Side-chain edits in a minibinder against KaiB

The target is the circadian clock protein KaiB from Bacteroidota, and the binder is a helical miniprotein of 73 residues.

Target sequence: MEDNGSLNPDNGTAGEHFNLRLFIAGSSPVSARAIKNIRDICEEFLKNRYTLEIIDAHQQPLLVRDENVTAIPMLIKKTPSPKKRLIGDFSNLEKVLIGLGIR

Starting binder sequence: MSKNLSKKEKKFIKFLEKLYPKEEKKLLKILKDLEIDDKQAEEHLKLFDFFRKKMPAEEAFEIISKFIEEAAN

The two are predicted to dock like this:
């Protein structure tokens, strides 16, 4: 019933749009690596189909609380479902791609 | 509350808690027990201060203590 033509061209999207939040704490080396790694991954694998918010816990404590951030840095994929939470500096590309559901 | 505390003692304890939040004292003990270096300890205490200004101190403590424990691993 849902056969949308299995060759299915992009209907204005190359894939689902990823809504991502990256929580960091200041300008530590770990935070800097996390930012660089996530930006590189998003531009290589999610080009033109992601929104990345970088959130400093010093500036947004309530958002850290409300998102149940338990370690920093933390990447939260809010959409597409299911919601996913990854911690670390994201230097292991394969783990990040699997965690985001890209692979 | 303890049944052994008088009304005057309860009022004094609340006054002290305003001056010296018990959650900050708990964090200092955790940092000392885990032998966190001075720079990292200062960073966690600064972060606690930011959180404490925006939410109840108990919530701030729970969040920052988890960050400290994760960092010690």
């Amino acid at each position: 019933m849902e056969d949308n033509g299995s060759l299915n061209p992009d209907n204005g999207t190359a894939g689902e749009h990823f809504n991502l939040r990256l929580f960091i704490a200041g300008s530590s080396p770990v935070s800097a690596r996390a930012i660089k790694n996530i930006r590189d991954i998003c531009e290589e694998f999610l080009k033109n189909r992601y929104t990345l918010e970088i959130i400093d816990a010093h500036q947004q404590p309530l958002l850290v609380r409300d998102e149940n951030v338990t370690a920093i840095p933390m990447l939260i994929k809010k959409t597409p479902s299911p919601k996913k939470r990854l911690i670390g500096d994201f230097s292991n590309l394969e783990k990040v791609l699997i965690g985001l559901g890209i692979r | 509350m303890s049944k052994n505390l008088s009304k005057k003692e309860k009022k004094f304890i609340k006054f002290l808690e305003k001056l010296y939040p018990k959650e900050e004292k708990k964090l200092l003990k955790i940092l000392k027990d885990l032998e966190i270096d001075d720079k990292q300890a200062e960073e966690h205490l600064k972060l606690f201060d930011f959180f404490r200004k925006k939410m109840p101190a108990e919530e701030a403590f729970e969040i920052i203590s988890k960050f400290i424990e994760e960092a010690a691993n």

The site on KaiB comprises helix residues P61, L62, V64 and R65, strand residue I87, and loop residues A25, A57, H58 and V69 through I72. All structures and binding effects here are computed, and none comes from an experiment. Each variant is compared with the reference, the best design so far, and an edit is carried forward only where stated.

What does L47M, in the binder's helix 3, do? It is predicted to destabilize the complex. Leucine rests against target A57 and H58, whereas the methionine variant cannot be placed reliably. Both side chains are hydrophobic, so leucine's branched, less flexible shape may matter.

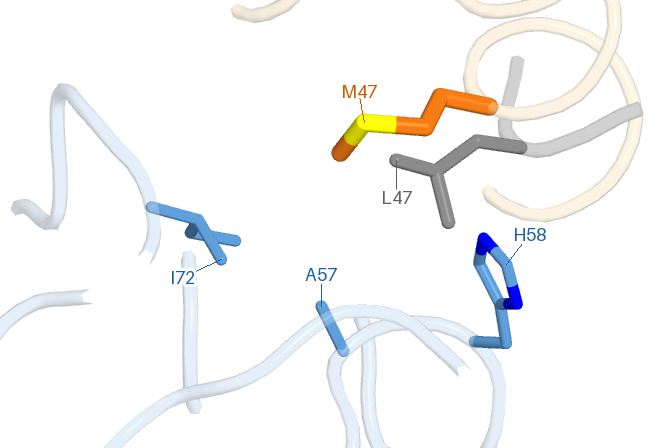
L47M is shown beside target A57, H58 and I72, with the old side chain gray, the new one orange and target residues blue. The close-ups each come from a single predicted structure, whose polar contacts are dashed; the text follows the consensus of the predictions, so the two can differ.

How does I63E, in helix 4, fare? Predicted affinity decreases sharply. Isoleucine lies against target R65, and no dependable pose emerges with glutamate. Although an acid might pair with arginine, the result suggests that this position needs nonpolar contact, perhaps with the arginine's hydrocarbon stem.

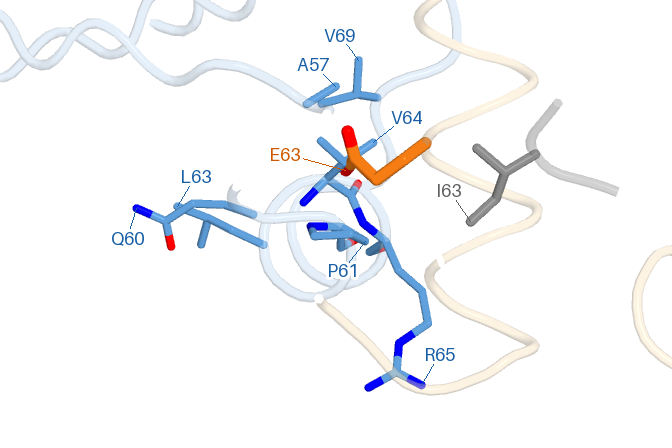
I63E is laid onto the reference pose near target A57, Q60, P61, L63, V64, R65 and V69.

What follows from K54W, at the end of helix 3? It is expected to reduce affinity greatly. Lysine lies along target P61 and L62, while the tryptophan variant's placement is uncertain. The large double ring may be hard to accommodate there.

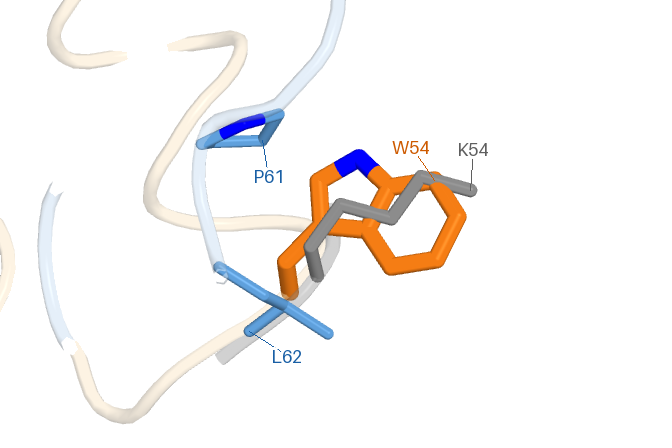
K54W appears with target P61 and L62.

What is the effect of M55I, in the loop between helices 3 and 4? This edit is predicted to destabilize the complex severely. Methionine touches target P61, L62 and R65; isoleucine yields no trustworthy arrangement. Its shorter side chain, branched next to the backbone, may suit neither the loop nor the surface opposite.

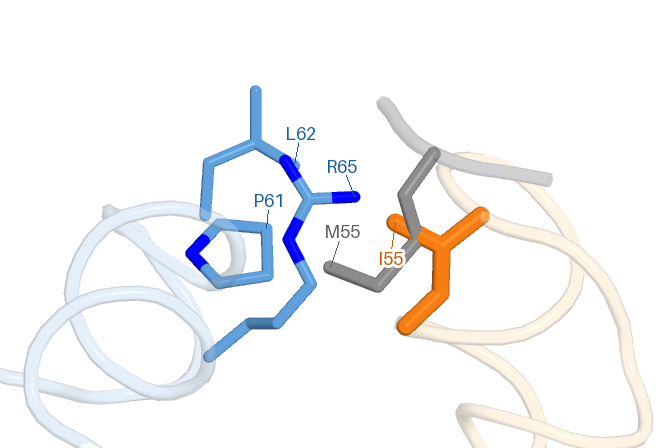
M55I is drawn with target P61, L62 and R65.

How does F50S, in helix 3, compare? Predicted affinity increases greatly, and this variant becomes the reference. Phenylalanine only leans on target H58, while serine keeps that contact and adds a hydrogen bond to it. A small hydroxyl probably suits the polar histidine better, and the gain comes even though binder M55 loses touch with target R65 in this model.

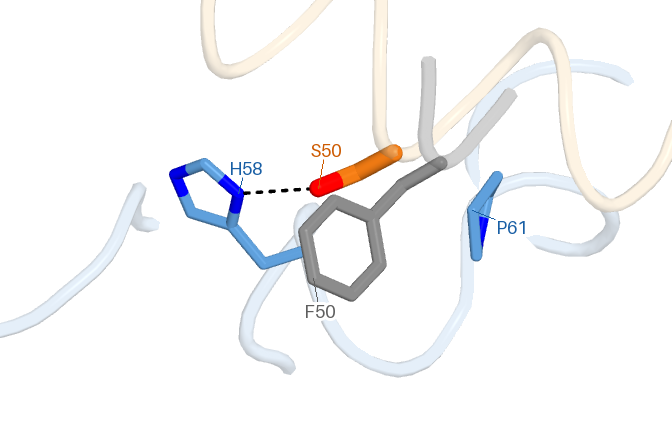
F50S is shown near target H58 and P61.

What happens with M55W in the binder's loop? It is expected to hurt badly. Methionine meets target P61 and L62 in the reference, but the tryptophan variant has no reliable pose. Taken with isoleucine, this suggests that hydrophobicity is not enough and a slender, flexible chain fits best.

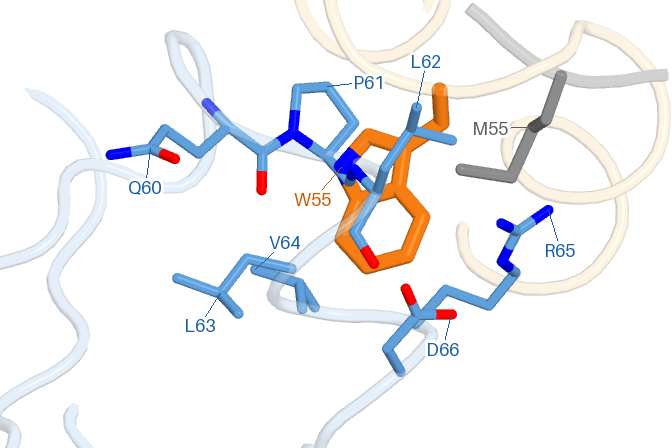
M55W is overlaid on the reference pose beside target Q60 through D66.

What does E70Q, in helix 4, do? Predicted affinity is essentially unchanged. Glutamine sits against target A71 just as glutamate does, so the negative charge seems unnecessary for this contact.

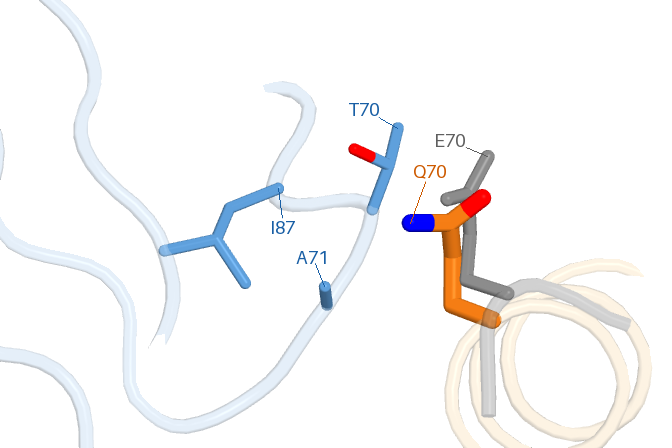
E70Q appears with target T70, A71 and I87.

How does E42I, in helix 3, fare? It is expected to enhance affinity, and it joins F50S in the reference. Neither glutamate nor isoleucine makes a lasting contact with KaiB, so the contacts do not explain the gain. An effect on the binder's own fold is one possibility.

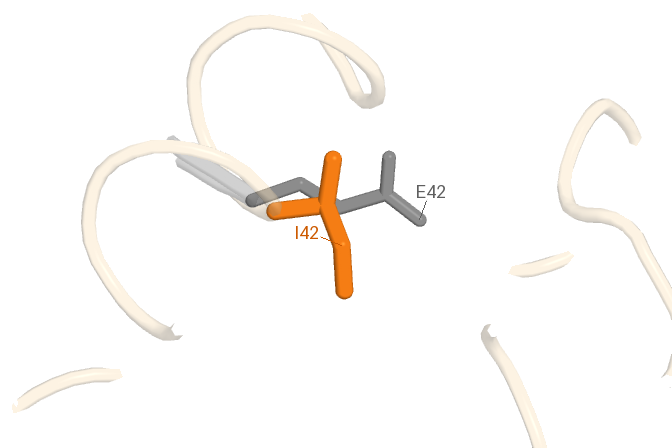
E42I is shown with no target residue close enough to draw.

What comes of F67T, in helix 4? The edit is predicted to destabilize the complex strongly. Phenylalanine spans target V64, V69, T70, A71 and I72, whereas threonine reaches only I72. Binder I63 also parts from target R65. The smaller side chain probably leaves much of this largely nonpolar patch uncovered.

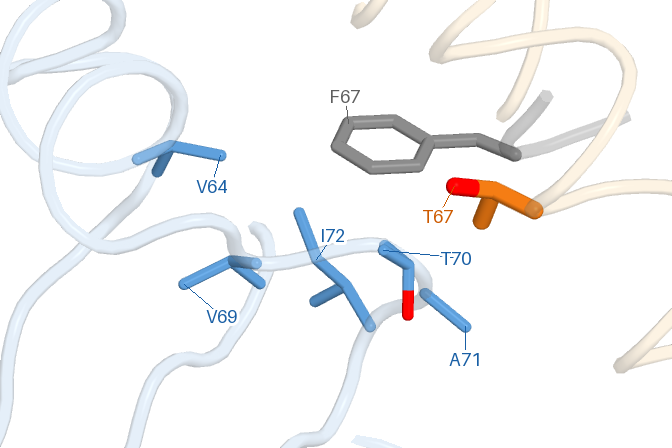
F67T is drawn among target V64, V69, T70, A71 and I72.

What is the effect of K66L, also in helix 4? It is expected neither to help nor to hurt. Lysine and leucine each merely graze target T70, which probably leaves a hydrophobic replacement little surface to bury.

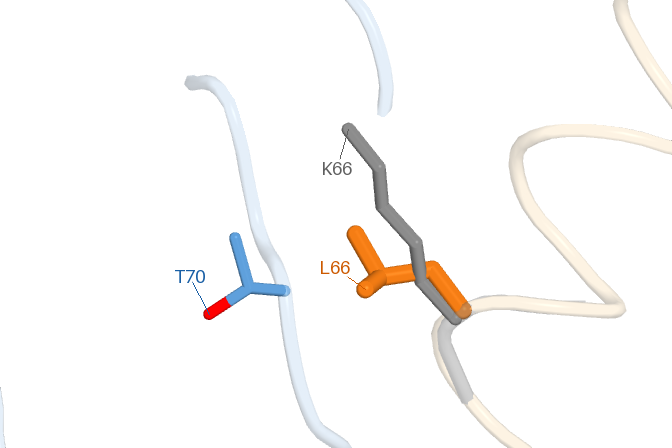
K66L appears beside target T70.

How does F67W compare with the reference? Predicted affinity decreases steeply. Tryptophan retains target V64, V69 and I72 and reaches A57, but gives up T70 and A71. Binder L47 also loses its packing against target A57, as does binder E59 against target R65. The larger ring seems to unsettle the surrounding interface.

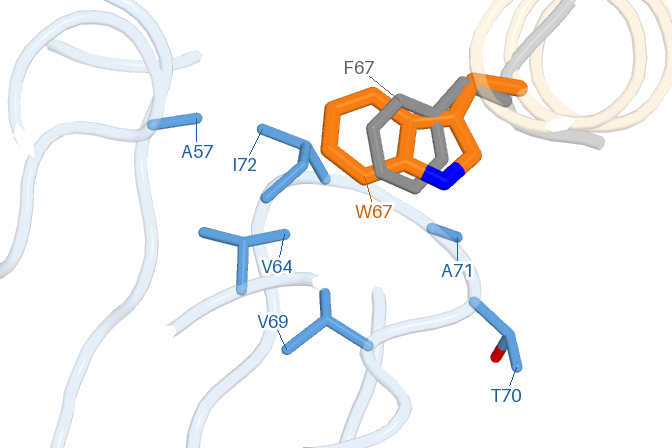
F67W is shown with target A57, V64, V69, T70, A71 and I72.

What happens with K54Y in helix 3? Predicted affinity stays about level. Tyrosine covers target P61 and L62 as lysine does, so a positive charge appears dispensable. Tryptophan's poor showing may therefore reflect its particular bulk or shape, although that edit is judged against an earlier reference.

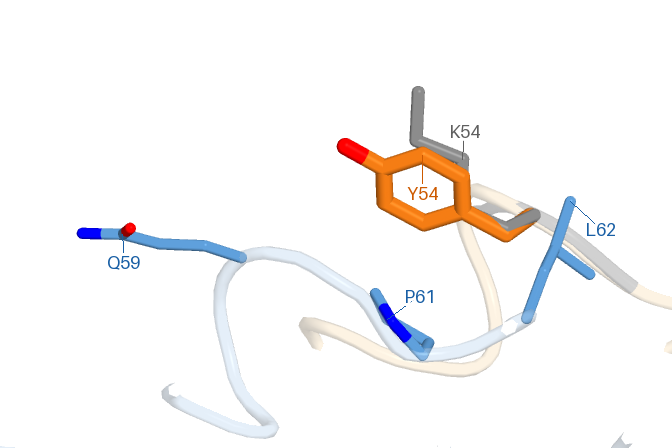
K54Y is drawn near target Q59, P61 and L62.

What does S50N do in the same helix? It is expected to reduce affinity. Asparagine still forms a hydrogen bond to target H58 but lacks serine's packing against it, and binder L47 loses a contact that the reference makes with target A25. Serine's small size evidently may count alongside its hydrogen bond.

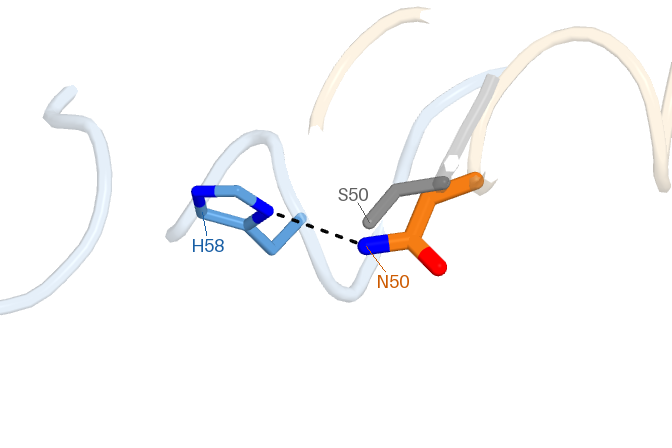
S50N appears next to target H58.

How does F67E fare? It is predicted to destabilize the complex greatly. Phenylalanine's broad contact with target V64 and the V69 to I72 loop gives way to an uncertain pose. Burying a charge against this mostly nonpolar surface is probably costly.

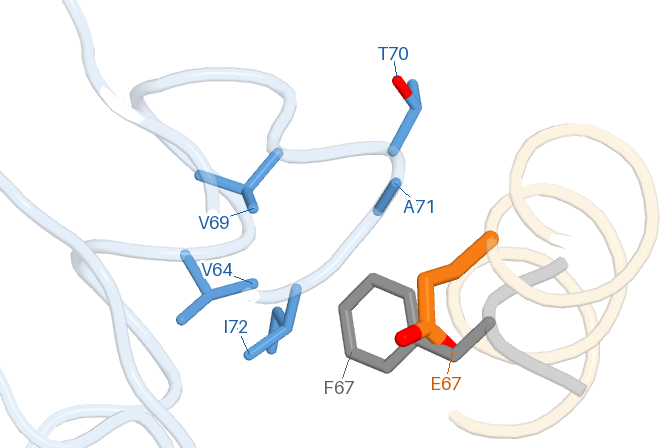
F67E is shown among target V64, V69, T70, A71 and I72.

What follows from E70N, near the binder's C terminus? Predicted affinity barely moves. Glutamate's contact with target A71 is replaced by a hydrogen bond from asparagine to the backbone of target T70. The two interactions may be of similar worth, or both may matter little.

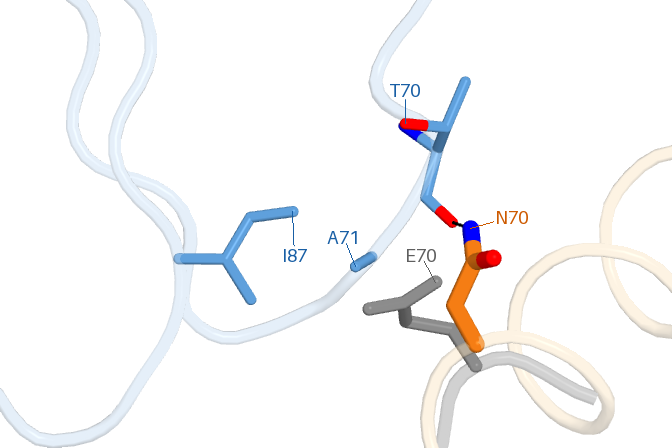
E70N is drawn with target T70, A71 and I87.

What is the effect of L47Q in helix 3? It is expected to hurt severely. In the reference, leucine nestles against target A25, A57 and H58, while the glutamine variant cannot be positioned with confidence. A polar amide probably suits the alanines poorly, which would fit the milder penalty for nonpolar methionine.

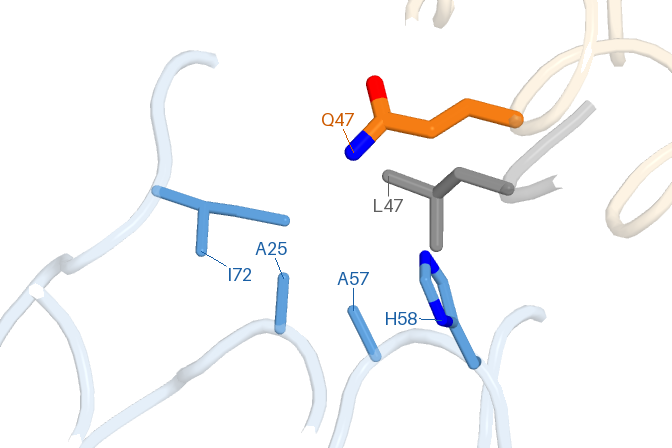
L47Q appears with target A25, A57, H58 and I72.

How does F67N compare? Predicted affinity decreases. Asparagine forfeits phenylalanine's packing across the nonpolar patch but forms a hydrogen bond to the backbone of target I72. That bond may explain why the loss is smaller than with threonine or glutamate.

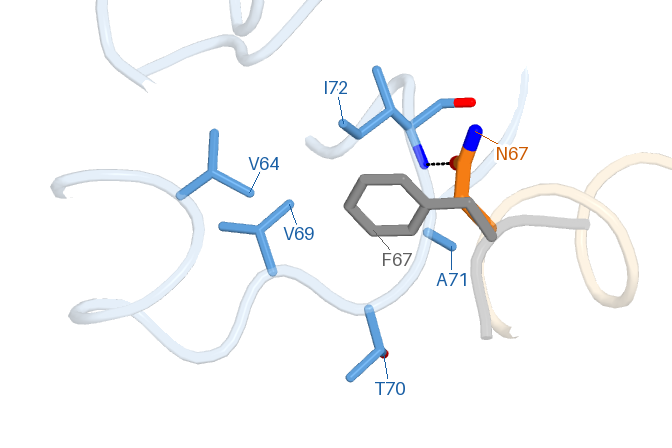
F67N is shown beside target V64, V69, T70, A71 and I72.

What does E59A, in helix 4, do? The complex is predicted to be about as stable as before. Glutamate lies against target R65 and forms a salt bridge with it, while alanine has no persistent target contact. The bridge seems to add little, as is common for charge pairs that compete with water.

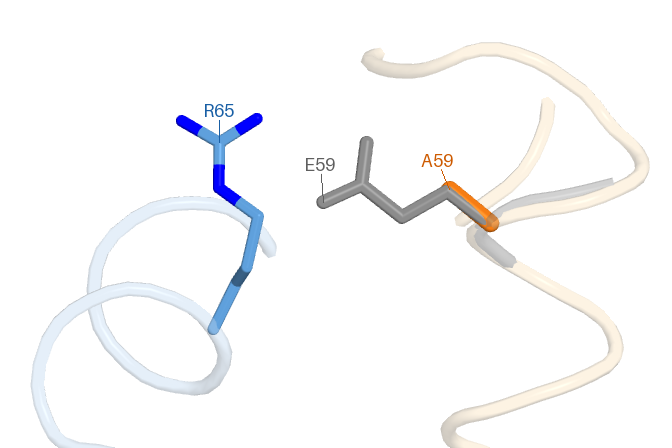
E59A is drawn next to target R65.

What happens with F67Y? It is expected to reduce affinity. Tyrosine keeps target A71 and I72 and adds a hydrogen bond to the I72 backbone, but loses V64, V69 and T70. Binder E59 also stops packing against target R65. Accommodating the hydroxyl may shift the ring, with the new bond only partly repaying the loss.

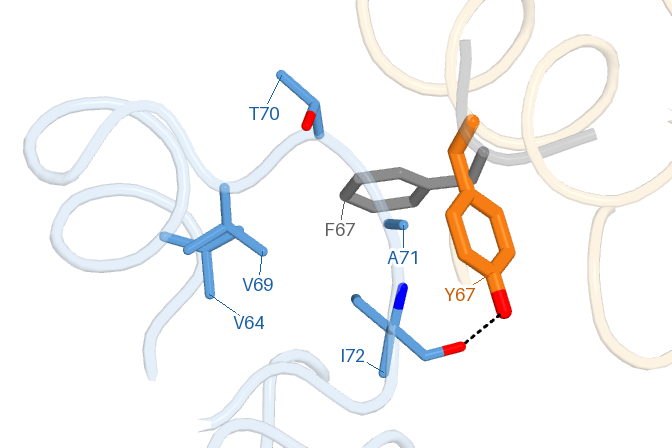
F67Y appears among target V64, V69, T70, A71 and I72.

The best design overall carries F50S and E42I. Its predicted affinity is far higher than that of the start, and its interface is modelled with confidence, with binder M55 again touching target R65.

Final binder sequence: MSKNLSKKEKKFIKFLEKLYPKEEKKLLKILKDLEIDDKQAIEHLKLFDSFRKKMPAEEAFEIISKFIEEAAN

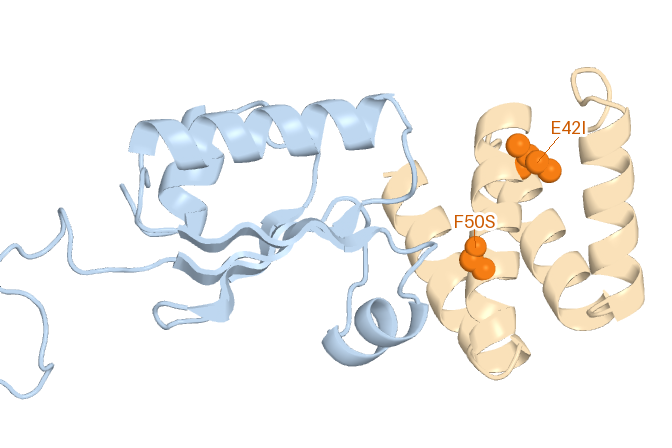
The final complex is shown with KaiB pale blue, the binder pale orange, and the side chains changed by E42I and F50S as orange spheres.

Against this target, the predictions favor a closely fitted, mostly hydrophobic interface. Binder F67 covers target V64 and the V69 to I72 loop, binder L47 meets target A25, A57 and H58, binder M55 lies on target P61, L62 and R65, and binder I63 rests on target R65. Every replacement tried at these positions is expected to hurt, even the hydrophobic ones. Binder F51 also contacts target A57, P61 and V64, but no variant tests it.

Opposite target H58, the predictions favor a small hydrogen-bonding side chain at binder position 50, with serine ahead of both asparagine and phenylalanine. They also prefer isoleucine to glutamate at position 42, away from the target. Binder position 54 accepts lysine or tyrosine, and positions 59, 66 and 70 tolerate the uncharged replacements tried. The choices to avoid are tryptophan at 54, 55 or 67, polar or charged side chains in place of L47, I63 or F67, and swaps that gain a hydrogen bond at the price of broad nonpolar contact.